Substitutions in a minibinder against a Cytophagales nucleotidyltransferase domain

The target was the polymerase beta nucleotidyltransferase domain-containing protein from Cytophagales.

Target sequence: MLQNLHSIWKKHKVQKVYLFGSYARNQQKPTSDIDFLIHHAHDFSLFDLINLQLDLEKELTINVDLISNDSVSKFLKDSINRDKILIYSQNEAFENIFSEQNKF

Starting binder sequence: SPLRPGESEEERERRYLRRVYELALKAYRQQLEFLANGGTPEEAVAIALVTPEAVAEMERIRAELQ

Modelled complex:
């Protein structure tokens, strides 16, 4: 499921994605939102975030909640940092390209 | 999004614009609510995503939906 999102992260030029919240703790219920923390360039706009959300909603059958790393309040930062799991990095994208080139 | 049964391309585009406008409004309301509750501009960096340029685009979308 989460590996299927790789092309969407790459398309939107996302730098890093962290999973957090109930999905990261494996405590999600059928009605739970999936929570993503997004690292992006400083020129990433509100509409860039909206377009990313729309692509994710189209791909996933569950509700998505996106949070920009630039918008995390100090009150939430500690709880997110305890639970967060890195699921995508631009460096991982380069590693995947090299891995495909080196297939046996 | 794919066309729904009986939906034209124009109707699909309007549905897309409505969703974009809804999400933008949600972000804007969250910004105002955060600041009203004692948040600082520094703590509301994602609220900085709702710039004058973004608001202008929201207004253009609103006009197109009317």
């Amino acid at each position: 499921m989460l590996q299927n999102l790789h092309s969407i992260w790459k398309k939107h030029k996302v730098q890093k994605v962290y999973l957090f919240g109930s999905y990261a703790r494996n405590q999600q219920k059928p009605t739970s939102d999936i929570d993503f923390l997004i690292h992006h360039a400083h020129d990433f706009s509100l509409f860039d975030l909206i377009n990313l959300q729309l692509d994710l909603e189209k791909e996933l059958t569950i509700n998505v909640d996106l949070i920009s790393n630039d918008s995390v309040s100090k009150f939430l930062k500690d709880s997110i940092n305890r639970d967060k799991i890195l699921i995508y990095s631009q460096n991982e994208a380069f590693e995947n390209i090299f891995s495909e080139q080196n297939k046996f | 999004s794919p066309l729904r049964p009986g939906e034209s391309e124009e109707e699909r585009e309007r549905r897309y614009l409505r969703r974009v406008y809804e999400l933008a409004l949600k972000a804007y309301r969250q910004q105002l609510e955060f600041l009203a509750n004692g948040g600082t501009p520094e703590e509301a960096v994602a609220i900085a995503l709702v710039t004058p340029e973004a608001v202008a685009e929201m207004e253009r979308i609103r006009a197109e939906l009317q």

Every structure and outcome here was a computed prediction, with nothing measured at the bench.

1. Modeling suggested that L23F+F34L+E43Y+A46I bound far more loosely than the parent sequence, initially the starting binder. Binder L23 in helix 1 had rested against target I50 and L54, and binder E43 in helix 2 had formed a salt bridge with target K74. The mutant could not be placed reliably, so the cause stayed unresolved.

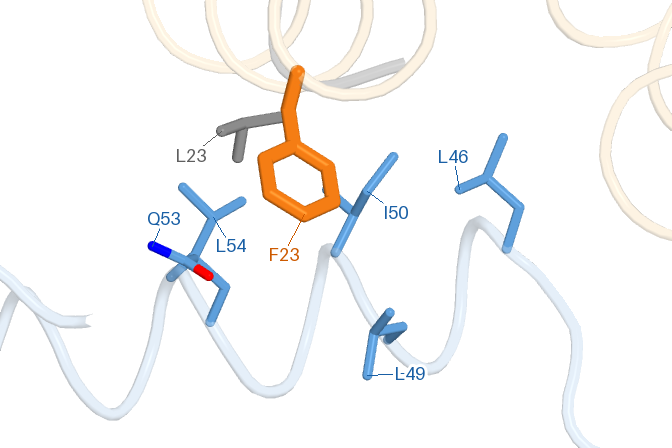
L23F (old side chain gray, new orange) is laid onto the earlier pose beside target L46, L49, I50, Q53 and L54 (blue). Only one of the repeated predictions is pictured each time, with dashes for its possible hydrogen bonds; the discussion ignores those that don't recur across predictions.

2. With A27R+V45K+A54S+E57Q in place, the binder appeared in the model to roughly match the parent sequence, which was retained. Binder R27 reached target L46 and hydrogen-bonded to the target L66 backbone, where alanine had hardly made contact. In helix 3, binder S54 kept target L46 but lost F47, while Q57 still touched F47. These changes may have offset each other.

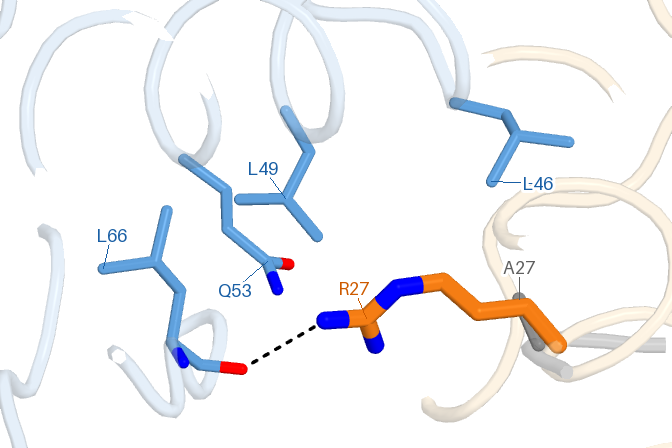
A27R is shown with target L46, L49, Q53 and L66.

3. For F34K+V45I+A46R, the computed result was a loss in binding relative to the parent sequence. Binder F34 had only grazed target S73, and binder V45 and A46 target D70 and S71. No dependable pose emerged, and those faint contacts did not explain the loss.

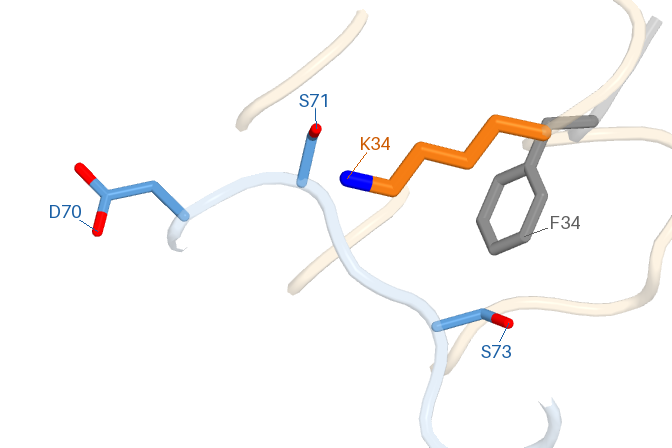
F34K is laid onto the earlier pose near target D70, S71 and S73.

4. A24V+V45N+L49S+A54W was predicted to weaken binding greatly. Binder A24 had lain against target F47, binder A54 against target L46 and F47, and binder loop residue L49 against target L46. The mutant's position was uncertain, but larger side chains may have crowded the alanine sites while serine removed nonpolar surface from the loop.

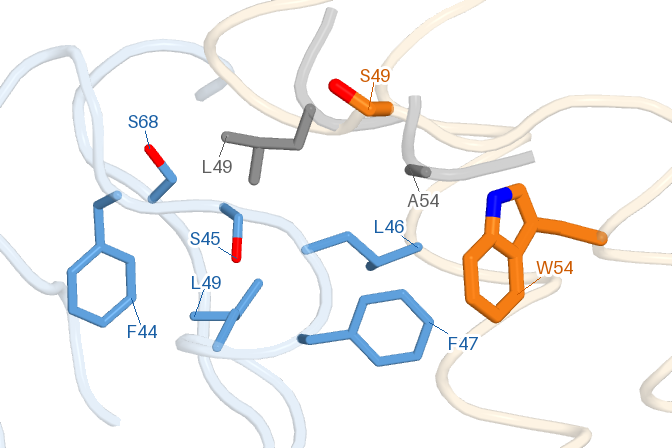
L49S and A54W are shown with target F44, S45, L46, F47, L49 and S68.

5. With R19K+V20D+F34D installed, the binder was expected to be much inferior. Binder R19 had contacted target L54 and paired with target E57, while binder V20 had nestled against target F47 and I50. No trustworthy complex was obtained. Aspartate plausibly suited that nonpolar patch poorly, since burying a charge means stripping away its water.

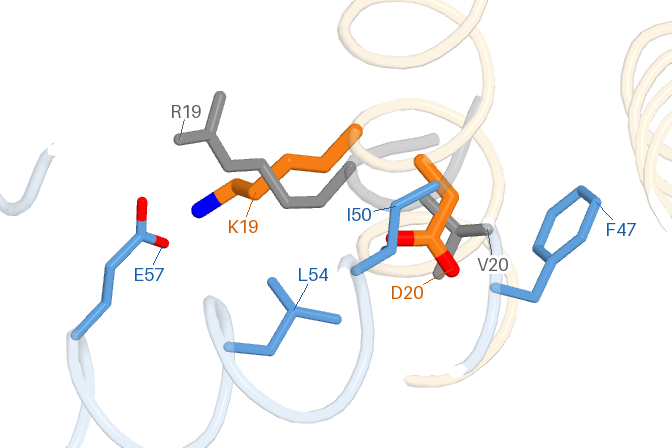
R19K and V20D are laid onto the earlier pose by target F47, I50, L54 and E57.

6. The modeled complex bearing S1P+Y16M+L49E was likely far looser than with the parent sequence. Binder Y16 had hydrogen-bonded to target N51 and leaned on target L54. The mutant had no settled placement, though methionine lacked the hydroxyl for that bond, and glutamate introduced charge where leucine had met target L46.

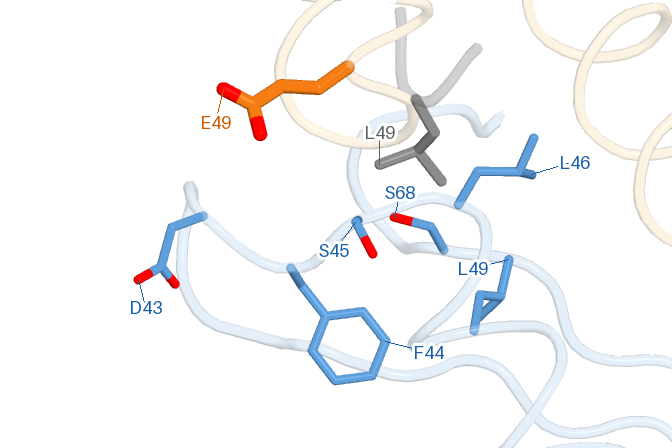
L49E is shown with target D43, F44, S45, L46, L49 and S68.

7. Modeling suggested that Y16I+A24M+E43L+A54S loosened binding. The substitutions removed the binder groups that had bonded to target N51 and K74, and altered both alanines beside target F47. Without a reliable pose their effects could not be separated, although A54S had appeared in mutant 2 without an overall loss.

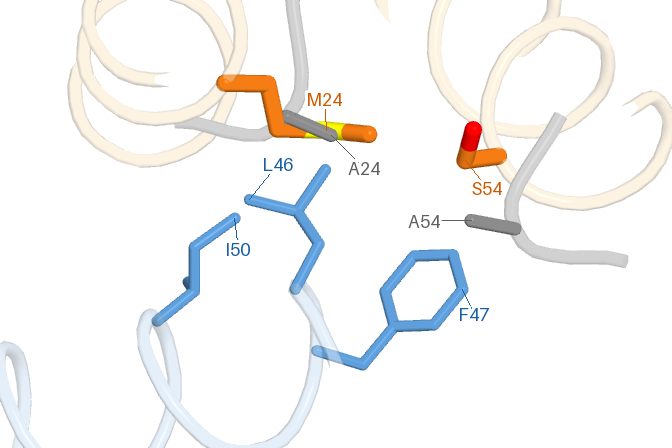
A24M and A54S are shown with target L46, F47 and I50.

8. With L23Y+A27Y+A46S in place, the binder was predicted to outbind the parent sequence, and it became the new parent. Binder Y27 covered target L46, L49, I50 and L66 and hydrogen-bonded to target Q53, suggesting that its ring filled space alanine had left empty. Binder Y23 kept target I50 and L54 and added hydrogen bonds to target Q53 and E57. Binder S46 met target H42 and hydrogen-bonded to D70. The pose also moved, so no single substitution could be credited.

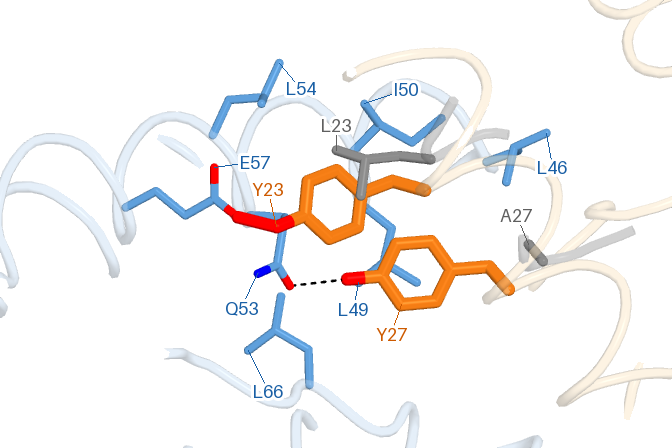
L23Y and A27Y are shown with target L46, L49, I50, Q53, L54, E57 and L66.

9. For Y23L+S46A+A48Y+E57R, the computed result was a large gain in binding, and this mutant became the parent sequence. Restored binder L23 touched target I50, Q53 and L54 without the tyrosine's hydrogen bonds. Restored binder A46 met target F75 and made a backbone hydrogen bond to target S68. Binder Y48 only brushed target L46 and I67, and binder R57 stayed against target F47. As the pose shifted, binder Y16 regained target N51 and binder R19 regained target L54, so better overall seating may have mattered most.

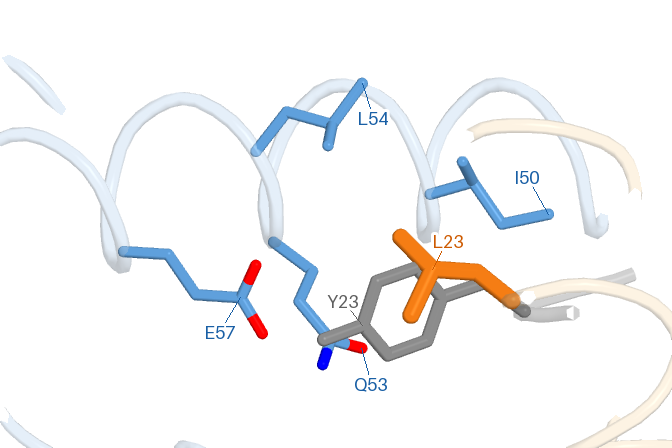
Y23L is shown with target I50, Q53, L54 and E57.

10. Y16K+R19N+L49N was predicted to weaken binding sharply. In the parent sequence, binder L49 sat among target S45, L46, L49 and S68, while binder Y16 and R19 held target N51, L54 and E57. The mutant's pose was unresolved. Like serine and glutamate earlier, asparagine seemed too polar for binder position 49, though none was tested alone.

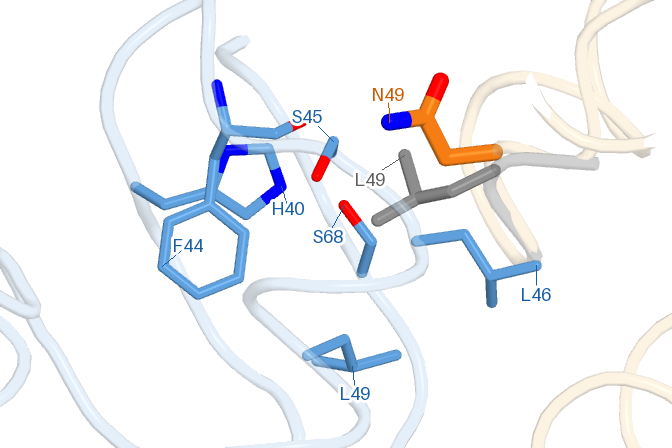
L49N is laid onto the earlier pose among target H40, F44, S45, L46, L49 and S68.

11. With A24F+Q30E+E42D installed, the binder was expected to be markedly inferior. Binder F24 reached target L46, but the pose moved, separating binder Y16 from target N51 and binder V20 from target F47. The ring may have been too bulky for an alanine site. Binder E30 also brought negative charge near target D65, and the shorter binder D42 lost target F75.

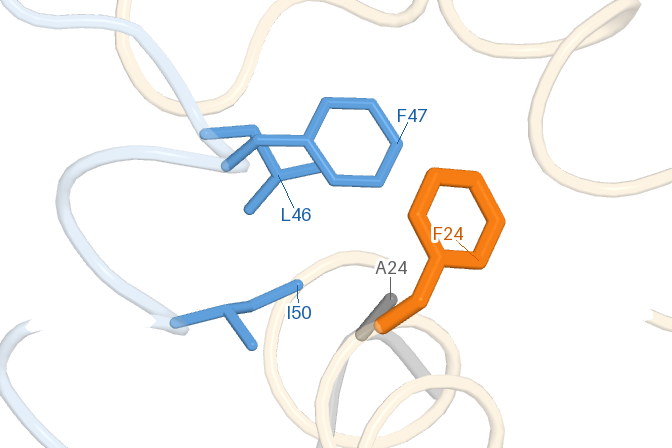
A24F is shown with target L46, F47 and I50.

12. The modeled complex bearing R19Y+V20F+A24Y+K26T was likely much looser than with the parent sequence. Binder K26 had formed a salt bridge with target D65 and a hydrogen bond to the target V64 backbone, both probably beyond threonine's reach. No credible placement was found, but the new rings at binder positions 20 and 24 may have crowded target F47 and I50.

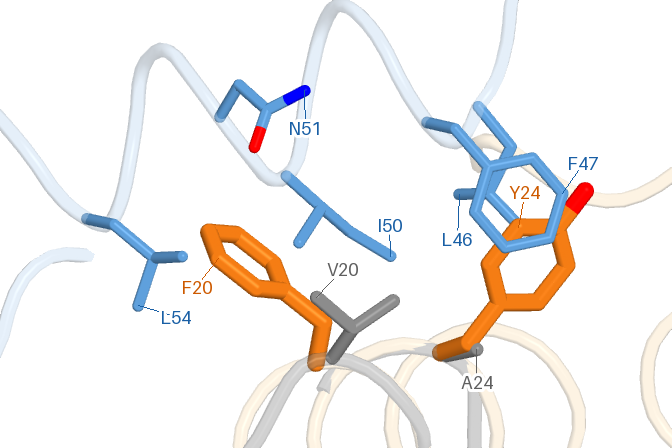
V20F and A24Y are laid onto the earlier pose by target L46, F47, I50, N51 and L54.

13. Modeling suggested that V20A+E43Y+R57K loosened binding substantially. Binder A20 lost target F47 and scarcely reached I50, so alanine seemed too small here. Binder Y43 met target H42 instead of F75, while binder K57 kept target F47. In the displaced pose, binder I47 lost its contact with target I67 and its backbone hydrogen bond with target S68.

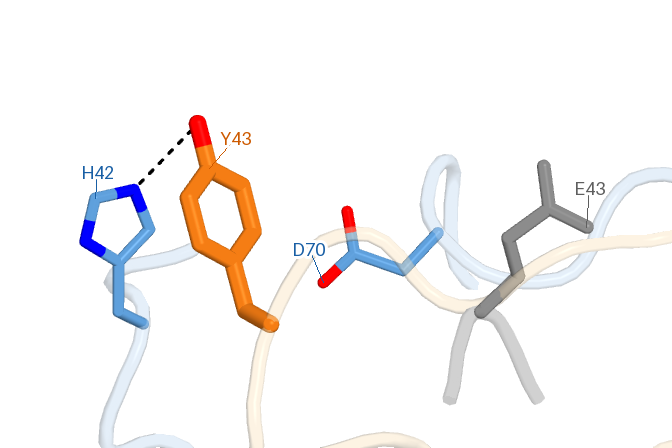
E43Y is shown with target H42 and D70, with the old binder laid onto the new pose.

14. With R19E+K26R+I47E in place, the binder appeared in the model to fall far short of the parent sequence. Binder I47 in helix 2 had lain against target I67 and F75, a nonpolar setting presumably ill suited to glutamate, which made no stable contact. Binder E19 kept target L54 but could not pair with target E57, and binder R26 lost target V64 and D65 as the pose changed.

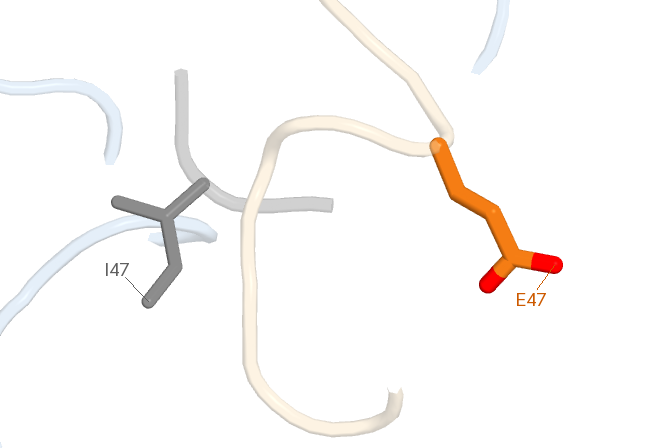
I47E is shown with the old binder laid onto the new pose and no target residue near enough to draw.

15. For L23Y+E43Y+I47Y, the computed result was a large loss in binding. Binder Y23 again hydrogen-bonded to target E57, and binder Y43 moved from target F75 to D70. Binder Y47 found no lasting contact, and the altered pose broke the bond from binder Y16 to target N51. Since Y23 had accompanied a gain in mutant 8, the helix 2 substitutions were the likelier cause.

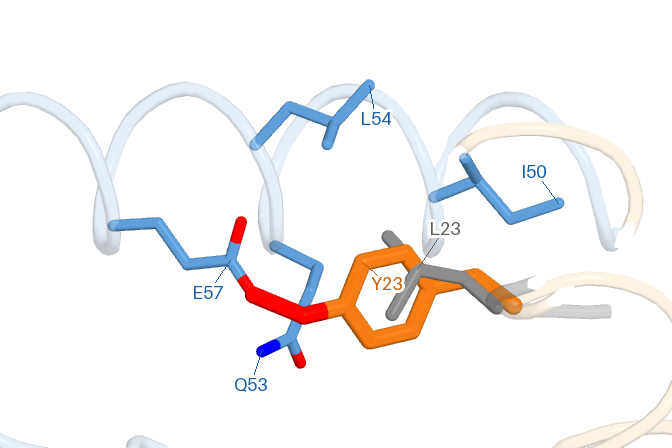
L23Y is shown with target I50, Q53, L54 and E57.

16. L23M+E42A+L49F was predicted to strengthen binding, and the mutant became the parent sequence. Binder F49 kept target L46, L49 and S68 and traded S45 for H40 and F44, suggesting that a larger nonpolar group fitted this site more fully. Binder M23 preserved leucine's contacts. Binder A42, E43 and A46 lost target F75, and binder K26 lost its salt bridge, while binder A46 and I47 gained target S71. No substitution was isolated.

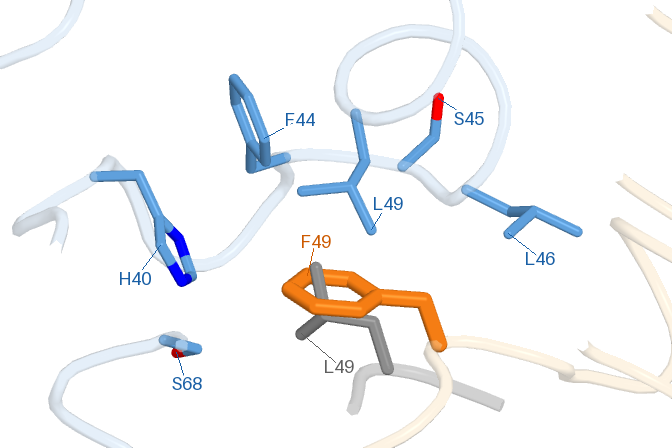
L49F is shown with target H40, F44, S45, L46, L49 and S68.

Mutant 16 was the best design overall, with a confidently modeled interface and far better predicted binding than the start. It carried L23M+A27Y+E42A+A48Y+L49F+E57R.

Final binder sequence: SPLRPGESEEERERRYLRRVYEMALKYYRQQLEFLANGGTPAEAVAIYFVTPEAVARMERIRAELQ

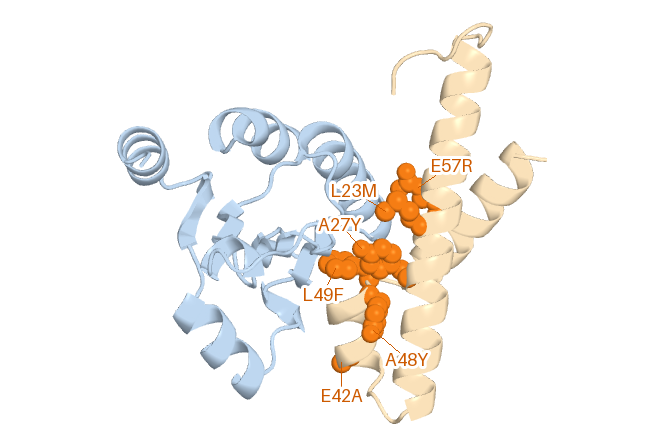
The final complex is shown with the target pale blue, the binder pale orange and side chains differing from the start as orange spheres.

The predictions favored nonpolar coverage of the target's helical face at L46, F47, L49, I50 and L54, with polar bonds alongside. On the binder, that meant Y16 bonding to target N51, R19 over target L54, valine at 20, leucine or methionine at 23, and Y27 covering the patch while bonding to target Q53. They also favored small residues at binder positions 24 and 54, isoleucine at 47, and a large hydrophobe such as phenylalanine at 49, reaching target H40 and F44. Binder R57, M58 and I61 enclosed target F47.

Because substitutions always came in groups, the warnings were inferences. The predictions disfavored designs that replaced binder Y16, R19, V20 or I47, enlarged A24, put tyrosine at 43, or made position 49 polar. Extra hydrogen bonds did not appear worth pursuing at the cost of the binder's seating on the nonpolar face.